Mutations in a nanobody designed against RuvC

The target was the bacterial crossover junction endodeoxyribonuclease RuvC: MRVLGIDPGLRELGYAILEEGVNLLKANTIYTSSSVGRPERLRIIYQILDEEVELYKPELLCVERVFFHRNAKSAMEIGEVRGVVLLLCAQRGMRVLEISPLELKRALTNWGKASKKDIAEVLRRFFGLSLSTSHEYDAAALALCGFTAIKRNLYLDDRVSQR

The starting nanobody, numbered sequentially rather than by an antibody scheme, was: QVQLQESGGGLVQAGGSLRLSCAASGTIFSINAVGWYRQAPGKERELVAGINSRDGTYYADSVKGRFTISRDNAKNTVYLQMNSLKPEDTAVYYCAVSRSPLYLLLGEADYWGQGTQVTVSS

Predicted complex (target, then binder):
Amino acid sequence: MRVLGIDPGLRELGYAILEEGVNLLKANTIYTSSSVGRPERLRIIYQILDEEVELYKPELLCVERVFFHRNAKSAMEIGEVRGVVLLLCAQRGMRVLEISPLELKRALTNWGKASKKDIAEVLRRFFGLSLSTSHEYDAAALALCGFTAIKRNLYLDDRVSQR
Amino acid sequence: QVQLQESGGGLVQAGGSLRLSCAASGTIFSINAVGWYRQAPGKERELVAGINSRDGTYYADSVKGRFTISRDNAKNTVYLQMNSLKPEDTAVYYCAVSRSPLYLLLGEADYWGQGTQVTVSS
Repeated sequence: MRVLGIDPGLRELGYAILEEGVNLLKANTIYTSSSVGRPERLRIIYQILDEEVELYKPELLCVERVFFHRNAKSAMEIGEVRGVVLLLCAQRGMRVLEISPLELKRALTNWGKASKKDIAEVLRRFFGLSLSTSHEYDAAALALCGFTAIKRNLYLDDRVSQR
Repeated sequence: QVQLQESGGGLVQAGGSLRLSCAASGTIFSINAVGWYRQAPGKERELVAGINSRDGTYYADSVKGRFTISRDNAKNTVYLQMNSLKPEDTAVYYCAVSRSPLYLLLGEADYWGQGTQVTVSS
């Protein structure tokens, strides 16, 4: 089981690919310059992620659920990048999980009041992840939550309860 | 077969200290994640501290700054130093071992000790 976490952004996109047992297979930040046209920036993001998905074959994408209260100037760019990422997942047959900030905090710290600092500290100190950017830490946190969600579904067999 | 034995529990007044030990019958601590859980009567078991195979640590918010987990691989023993104890720390404390830090956070471990009682009086 391999999970891809993405912290979307047009200028800077963080991603992390984790394998069961908290093995980091890949983490990186994709940079695109504002001197490059927007369609080409989106194509670059798509191409890099498609190559990573082909190489590592993650089964699940995890992204943070978007709220309309975000900064307006970046909200449109995040939406465009999310659209590209979701298209890639559909083409590759990947499942998608959107994770709220509260779910993320609870999954990694067992406390809804944890800060992003607390979450990053858990990743660094307990999971031994030494990443280069905050985007990579955010992406790795999302991927870990994906494992939590899948594992609970497998143990609880909630397909019966859904119907 | 791995066996875990906790020791060091007991009765202590609030503000006091205790040091719990968990000894293993094999060399399991050098390659696995180890956690200390506690369970008070009528409550669910909770992870209070964890240490991974590379000495990375986790602490529950309720014990940060007061509890310290450590590992001595030569003695095949993991310790929990508990300072500034409070009545709400009263619980049975369990040592547990898992292949992964993630499973410790989920409350799922491969091996569990029998537990040691810690009682903090006011």

Every structure and every effect on binding that I describe was computed, not measured.

Variant 1. We began with L105Y, in the binder's CDR3. I could name no partners for L105, because the starting design had no reliable placement on the target. In this model, L105Y appeared to leave the binder no better or worse at binding. Its placement remained uncertain, and the starting design stayed the running best.

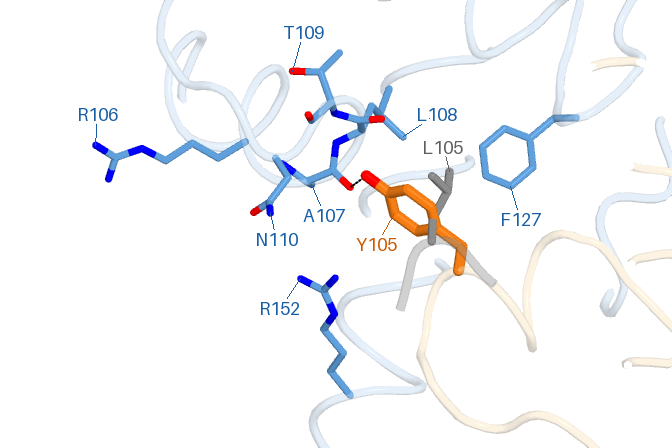
L105Y, with the old side chain in gray, the new one in orange, and target residues including L108, N110 and F127 in blue. Dashes in these pictures mark polar contacts in a single prediction; the text goes by what most predictions agree on, which may be fewer bonds.

Variant 2. Next came G56S in CDR2, where the glycine likewise had no established contacts. The predicted interaction with the target suffered, and no clear binding mode emerged. Glycine allows backbone shapes that other residues resist, so serine may have constrained the loop.

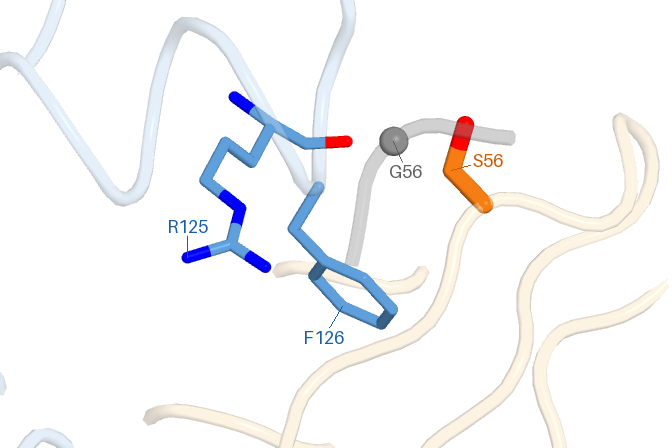
G56S, with target R125 and F126.

Variant 3. G56K put a long, positively charged side chain at the same site. The binder ended up binding worse in the prediction, again with no dependable placement. Since small serine had also cost something, I suspected the loss of glycine more than the charge.

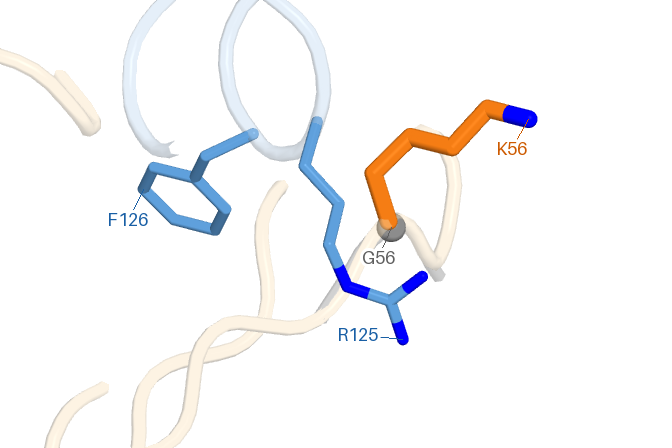
G56K, with the old binder laid onto the new pose, and target R125 and F126.

Variant 4. I51F put an aromatic ring at the start of CDR2, replacing an isoleucine with no known target partner. Relative to the running best, it seemed to disfavor formation of the modelled complex. There were no trustworthy contacts to explain why.

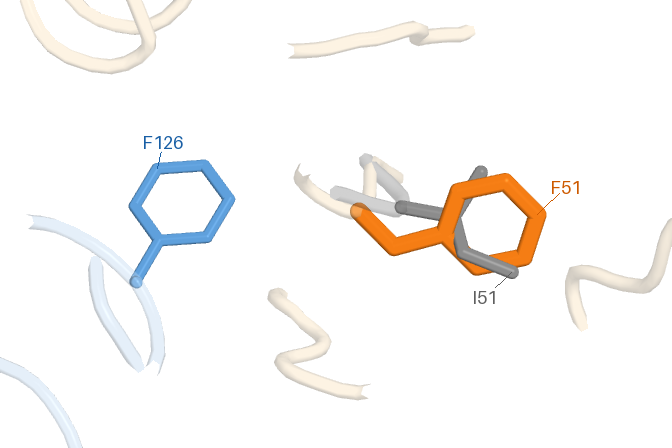
I51F, with the old binder laid onto the new pose, and target F126.

Variant 5. P101L replaced the CDR3 proline, whose contacts were also undefined. The way I saw it, this was a loss for predicted binding. The placement stayed unresolved, and leucine may have loosened a loop that proline had stiffened.

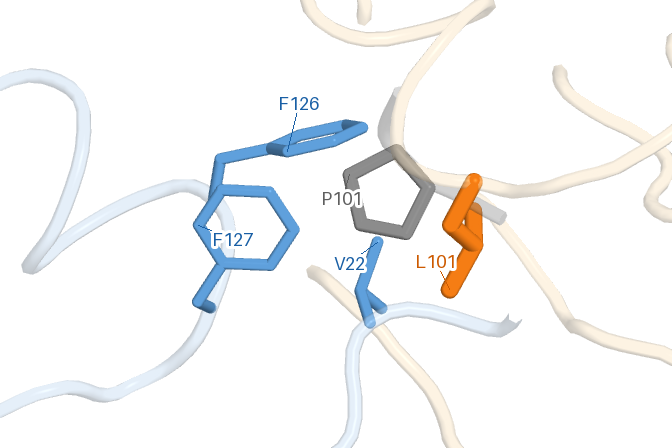
P101L, with target V22, F126 and F127.

Variant 6. L104V shortened a CDR3 leucine that had no assignable partner. In this model, it appeared to leave the binder better at binding the target. The complex now had a credible arrangement, with V104 resting against the target's helical F126. Perhaps the compact, branched valine let the loop settle on that ring. This variant became the running best, and V104 was carried forward.

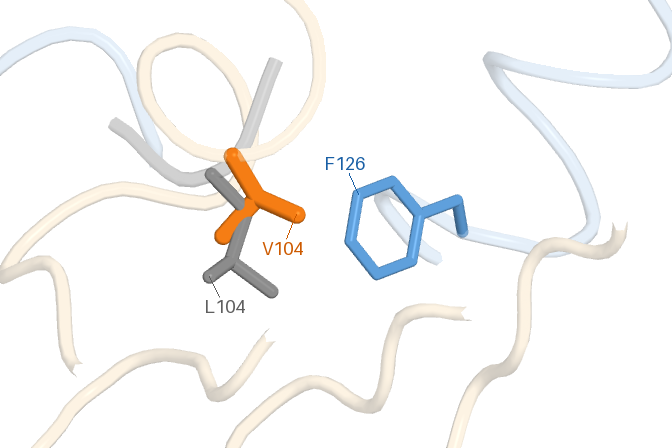
L104V, with target F126.

Variant 7. L105S put a small polar residue in place of a leucine that now lay against target F126 and F127. The predicted interaction suffered badly, and the binder lost its defined position. I inferred that these two aromatic rings needed a large nonpolar partner, which serine could not supply.

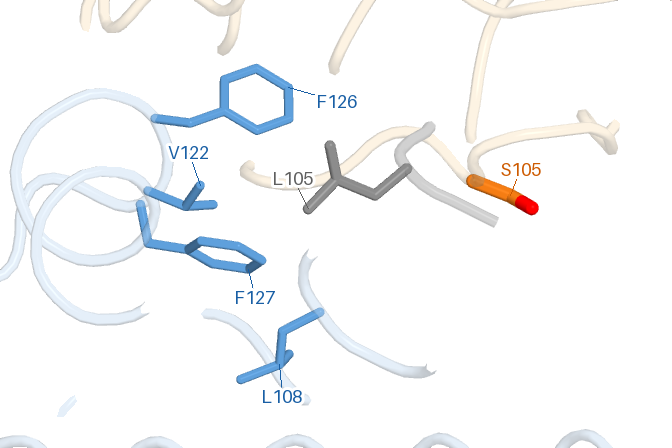
L105S, with the variant laid onto the earlier design's pose, and target L108, V122, F126 and F127.

Variant 8. N52H changed a CDR2 asparagine that leaned on target F126 and hydrogen-bonded to its backbone. The binder ended up with worse predicted binding and could no longer be placed reliably. The histidine ring may have been too bulky so near the target's main chain.

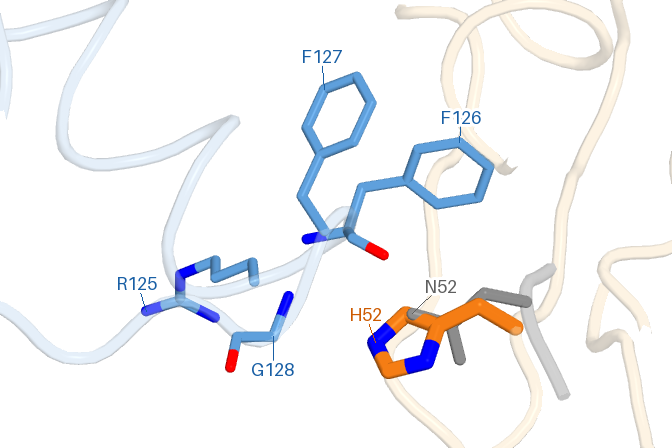
N52H, with target R125, F126, F127 and G128.

Variant 9. L105V went back to the leucine covering target F126 and F127. Relative to the running best, it seemed to disfavor the computed complex, though less severely than serine had. The placement became uncertain. Valine kept the nonpolar character but probably lacked the reach.

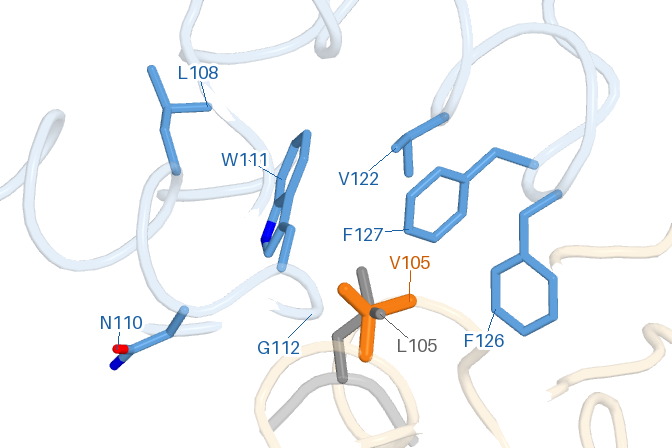
L105V, with target residues including L108, V122, F126 and F127.

Variant 10. G56Y added a large ring to the CDR2 glycine, which only grazed target R125 and F126. I read this as a loss for predicted binding, and the binding mode became unclear. Three quite different side chains had now fared worse than glycine, suggesting that the loop needed its flexibility or its small size.

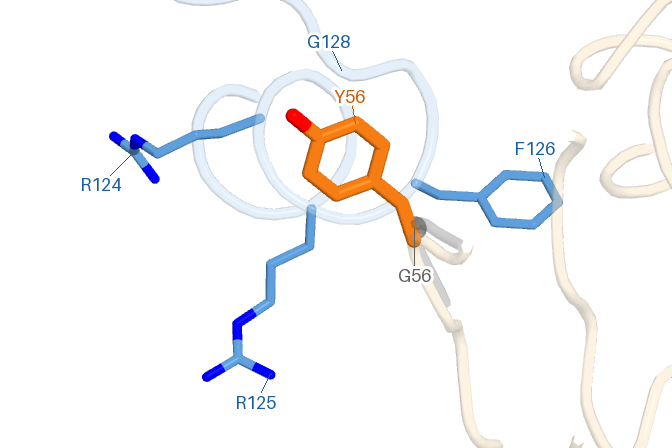
G56Y, with target R124, R125, F126 and G128.

Variant 11. This one combined N52Y in CDR2 with L102V and Y103H in CDR3. N52 had contacted target F126 and bonded to its backbone, L102 had sat against F127, and Y103 had just brushed K151. In this model, the trio appeared to leave the binder far worse at binding, with no settled position. Crowding at 52 would fit the histidine result, but I could not blame any single mutation.

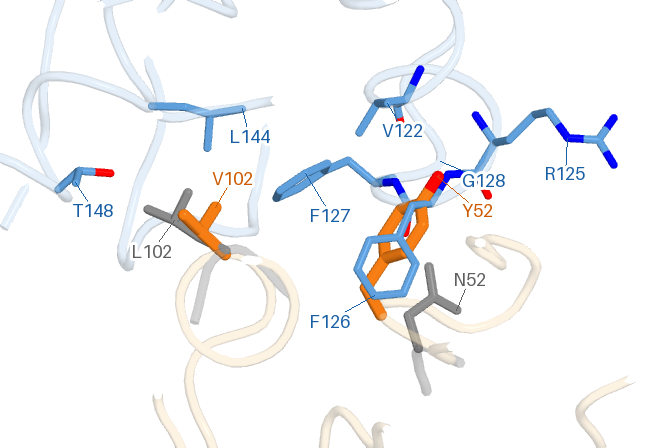
L102V and N52Y, with the variant laid onto the earlier design's pose, and target residues including F126, F127 and L144.

Variant 12. P101S replaced a proline that was nestled against target F126 and F127. The modelled interaction suffered, and the placement became doubtful. Since nonpolar leucine had also set back the starting design, proline's ring shape and rigidity probably mattered more than greasiness alone.

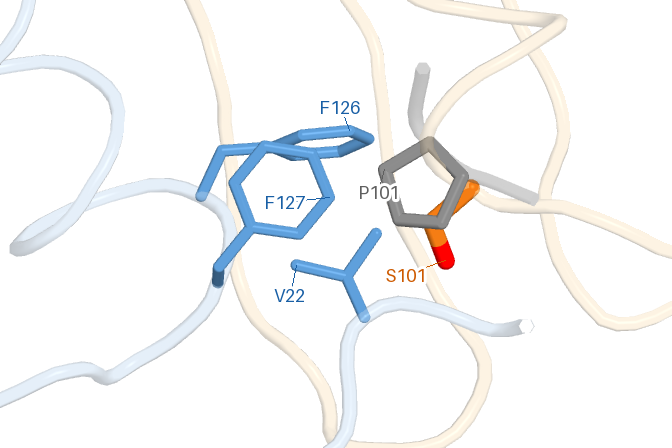
P101S, with target V22, F126 and F127.

Variant 13. Y103R changed the CDR3 tyrosine that lightly touched target K151. As for this mutation, the binder ended up binding worse in the prediction and had no firm placement. Arginine may have been repelled by the positive lysine, though losing the aromatic ring could also have mattered.

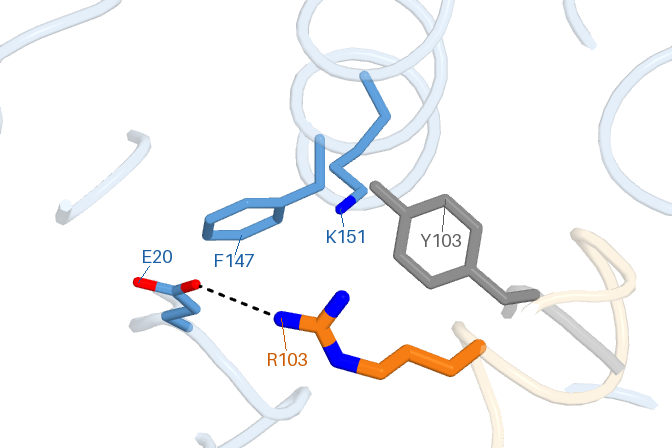
Y103R, with target E20, F147 and K151.

Variant 14. Y58P replaced a CDR2 tyrosine that lay across target V122 and F126. Relative to the running best, it seemed to strongly disfavor the predicted complex. No reliable arrangement remained. Proline removed a broad contact surface and may also have distorted the backbone, and I could not separate those effects.

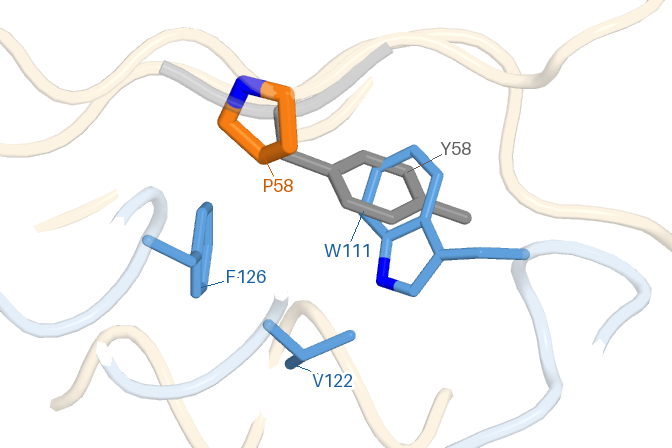
Y58P, with target W111, V122 and F126.

Variant 15. L105Y was tried again, now alongside V104, with the leucine resting on target F126 and F127. The way I saw it, this was a gain for predicted binding. Y105 kept both contacts, reached V122, and used its backbone to hydrogen-bond to target N110. Elsewhere, binder L106 met target L108, and binder R99 formed a salt bridge with target E20, though it also neared the like-charged K151.

The larger ring probably covered more of the nonpolar patch, in keeping with the smaller valine and serine. Its lack of effect in the starting design suggested that it needed V104 to settle the loop first. This became the running best, carrying V104 and Y105.

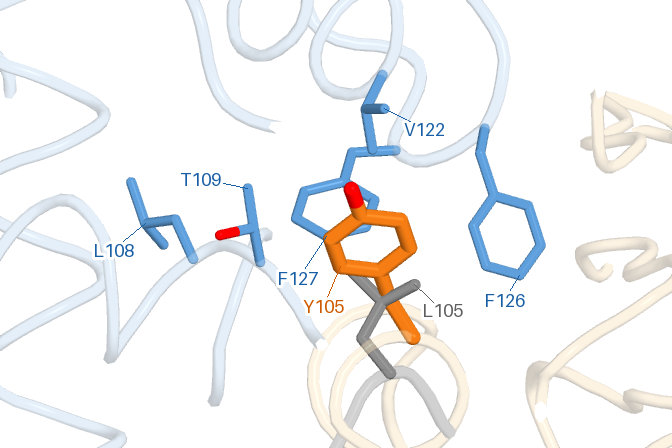
L105Y, with target L108, T109, V122, F126 and F127.

Variant 16. Here N52S and T57F in CDR2 came with S100N in CDR3. N52 had hydrogen-bonded to the backbone of target F126, T57 had made a backbone-to-backbone hydrogen bond with R125, and S100 had skimmed G21 and V22. In this model, the three appeared to leave the binder far better at binding.

S52 lay against F126 without the old hydrogen bond, F57 kept the backbone link to R125, and N100 lightly touched E20, G21 and V22. Binder L102 gained target F147, and Y105 hydrogen-bonded to the backbone of target L108. Meanwhile, binder R99 left both E20 and K151, and P101 left V22. A smaller residue at 52 may have let the loops seat more closely, but no mutation was tested alone. All three were carried into the new running best.

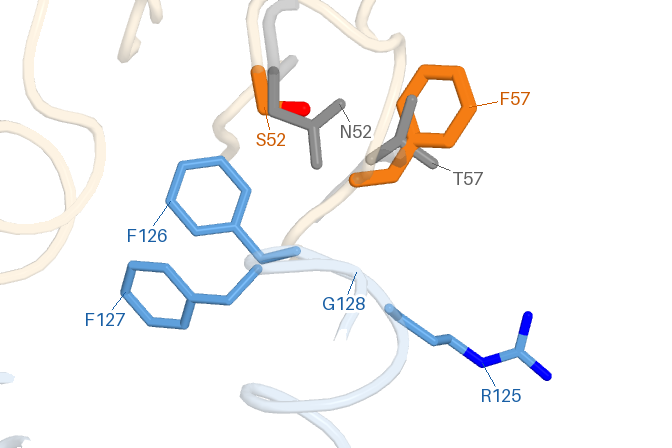
N52S and T57F, with target R125, F126, F127 and G128.

Variant 17. G56F in CDR2 was combined with L102V and Y103F in CDR3. G56 had been in marginal contact with target R125 and F126, L102 had lain against F127, L144 and F147, and Y103 had rested on K151. The predicted interaction suffered heavily, and the placement was no longer dependable. Losing glycine fitted the earlier results at 56, and valine may have underfilled the leucine's site, but the individual costs were unknown.

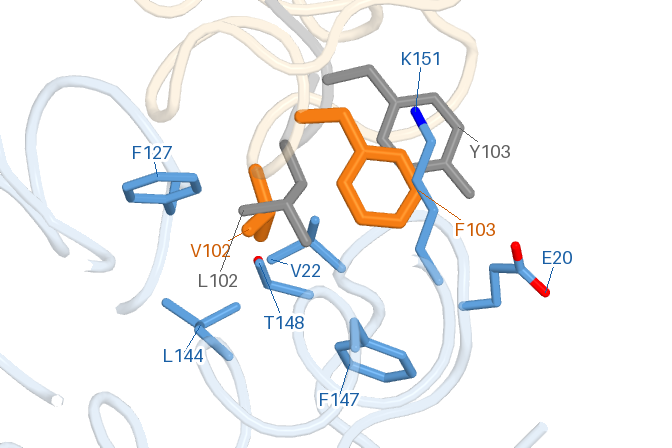
L102V and Y103F, with target residues including F127, L144, F147 and K151.

The best design overall was variant 16, carrying N52S, T57F, S100N, L104V and L105Y. It had a confidently modelled interface and far better predicted binding than the start.

Its sequence was: QVQLQESGGGLVQAGGSLRLSCAASGTIFSINAVGWYRQAPGKERELVAGISSRDGFYYADSVKGRFTISRDNAKNTVYLQMNSLKPEDTAVYYCAVSRNPLYVYLGEADYWGQGTQVTVSS

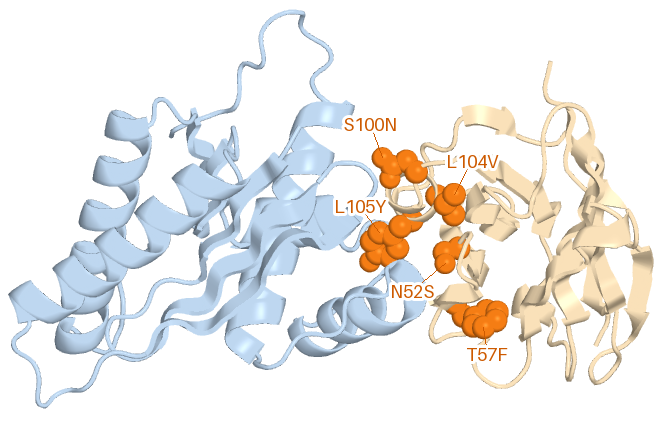
The final complex, with the target in pale blue, the binder in pale orange, and side chains that differ from the start as orange spheres.

So what did this target want? Above all, the predictions favored covering its helical, nonpolar patch around V122, F126 and F127. In the binder's CDR3, that meant rigid proline at 101, compact valine at 104 and a large tyrosine at 105, with leucine at 102 extending to target L144 and F147. In CDR2, it meant glycine at 56, aromatic Y58 over V122 and F126, a backbone bond from 57 to R125, and probably a small residue at 52.

Around that core, binder Y103 rested on target K151, L106 met T148, and E108 formed a salt bridge with R152. The framework's Y37, E46 and L47 gathered against target W111. These outer contacts were mostly untested.

The predictions argued against shrinking binder position 105, replacing G56 or P101, adding bulk at 51 or 52, putting proline at 58, and placing arginine at 103 beside the target's K151.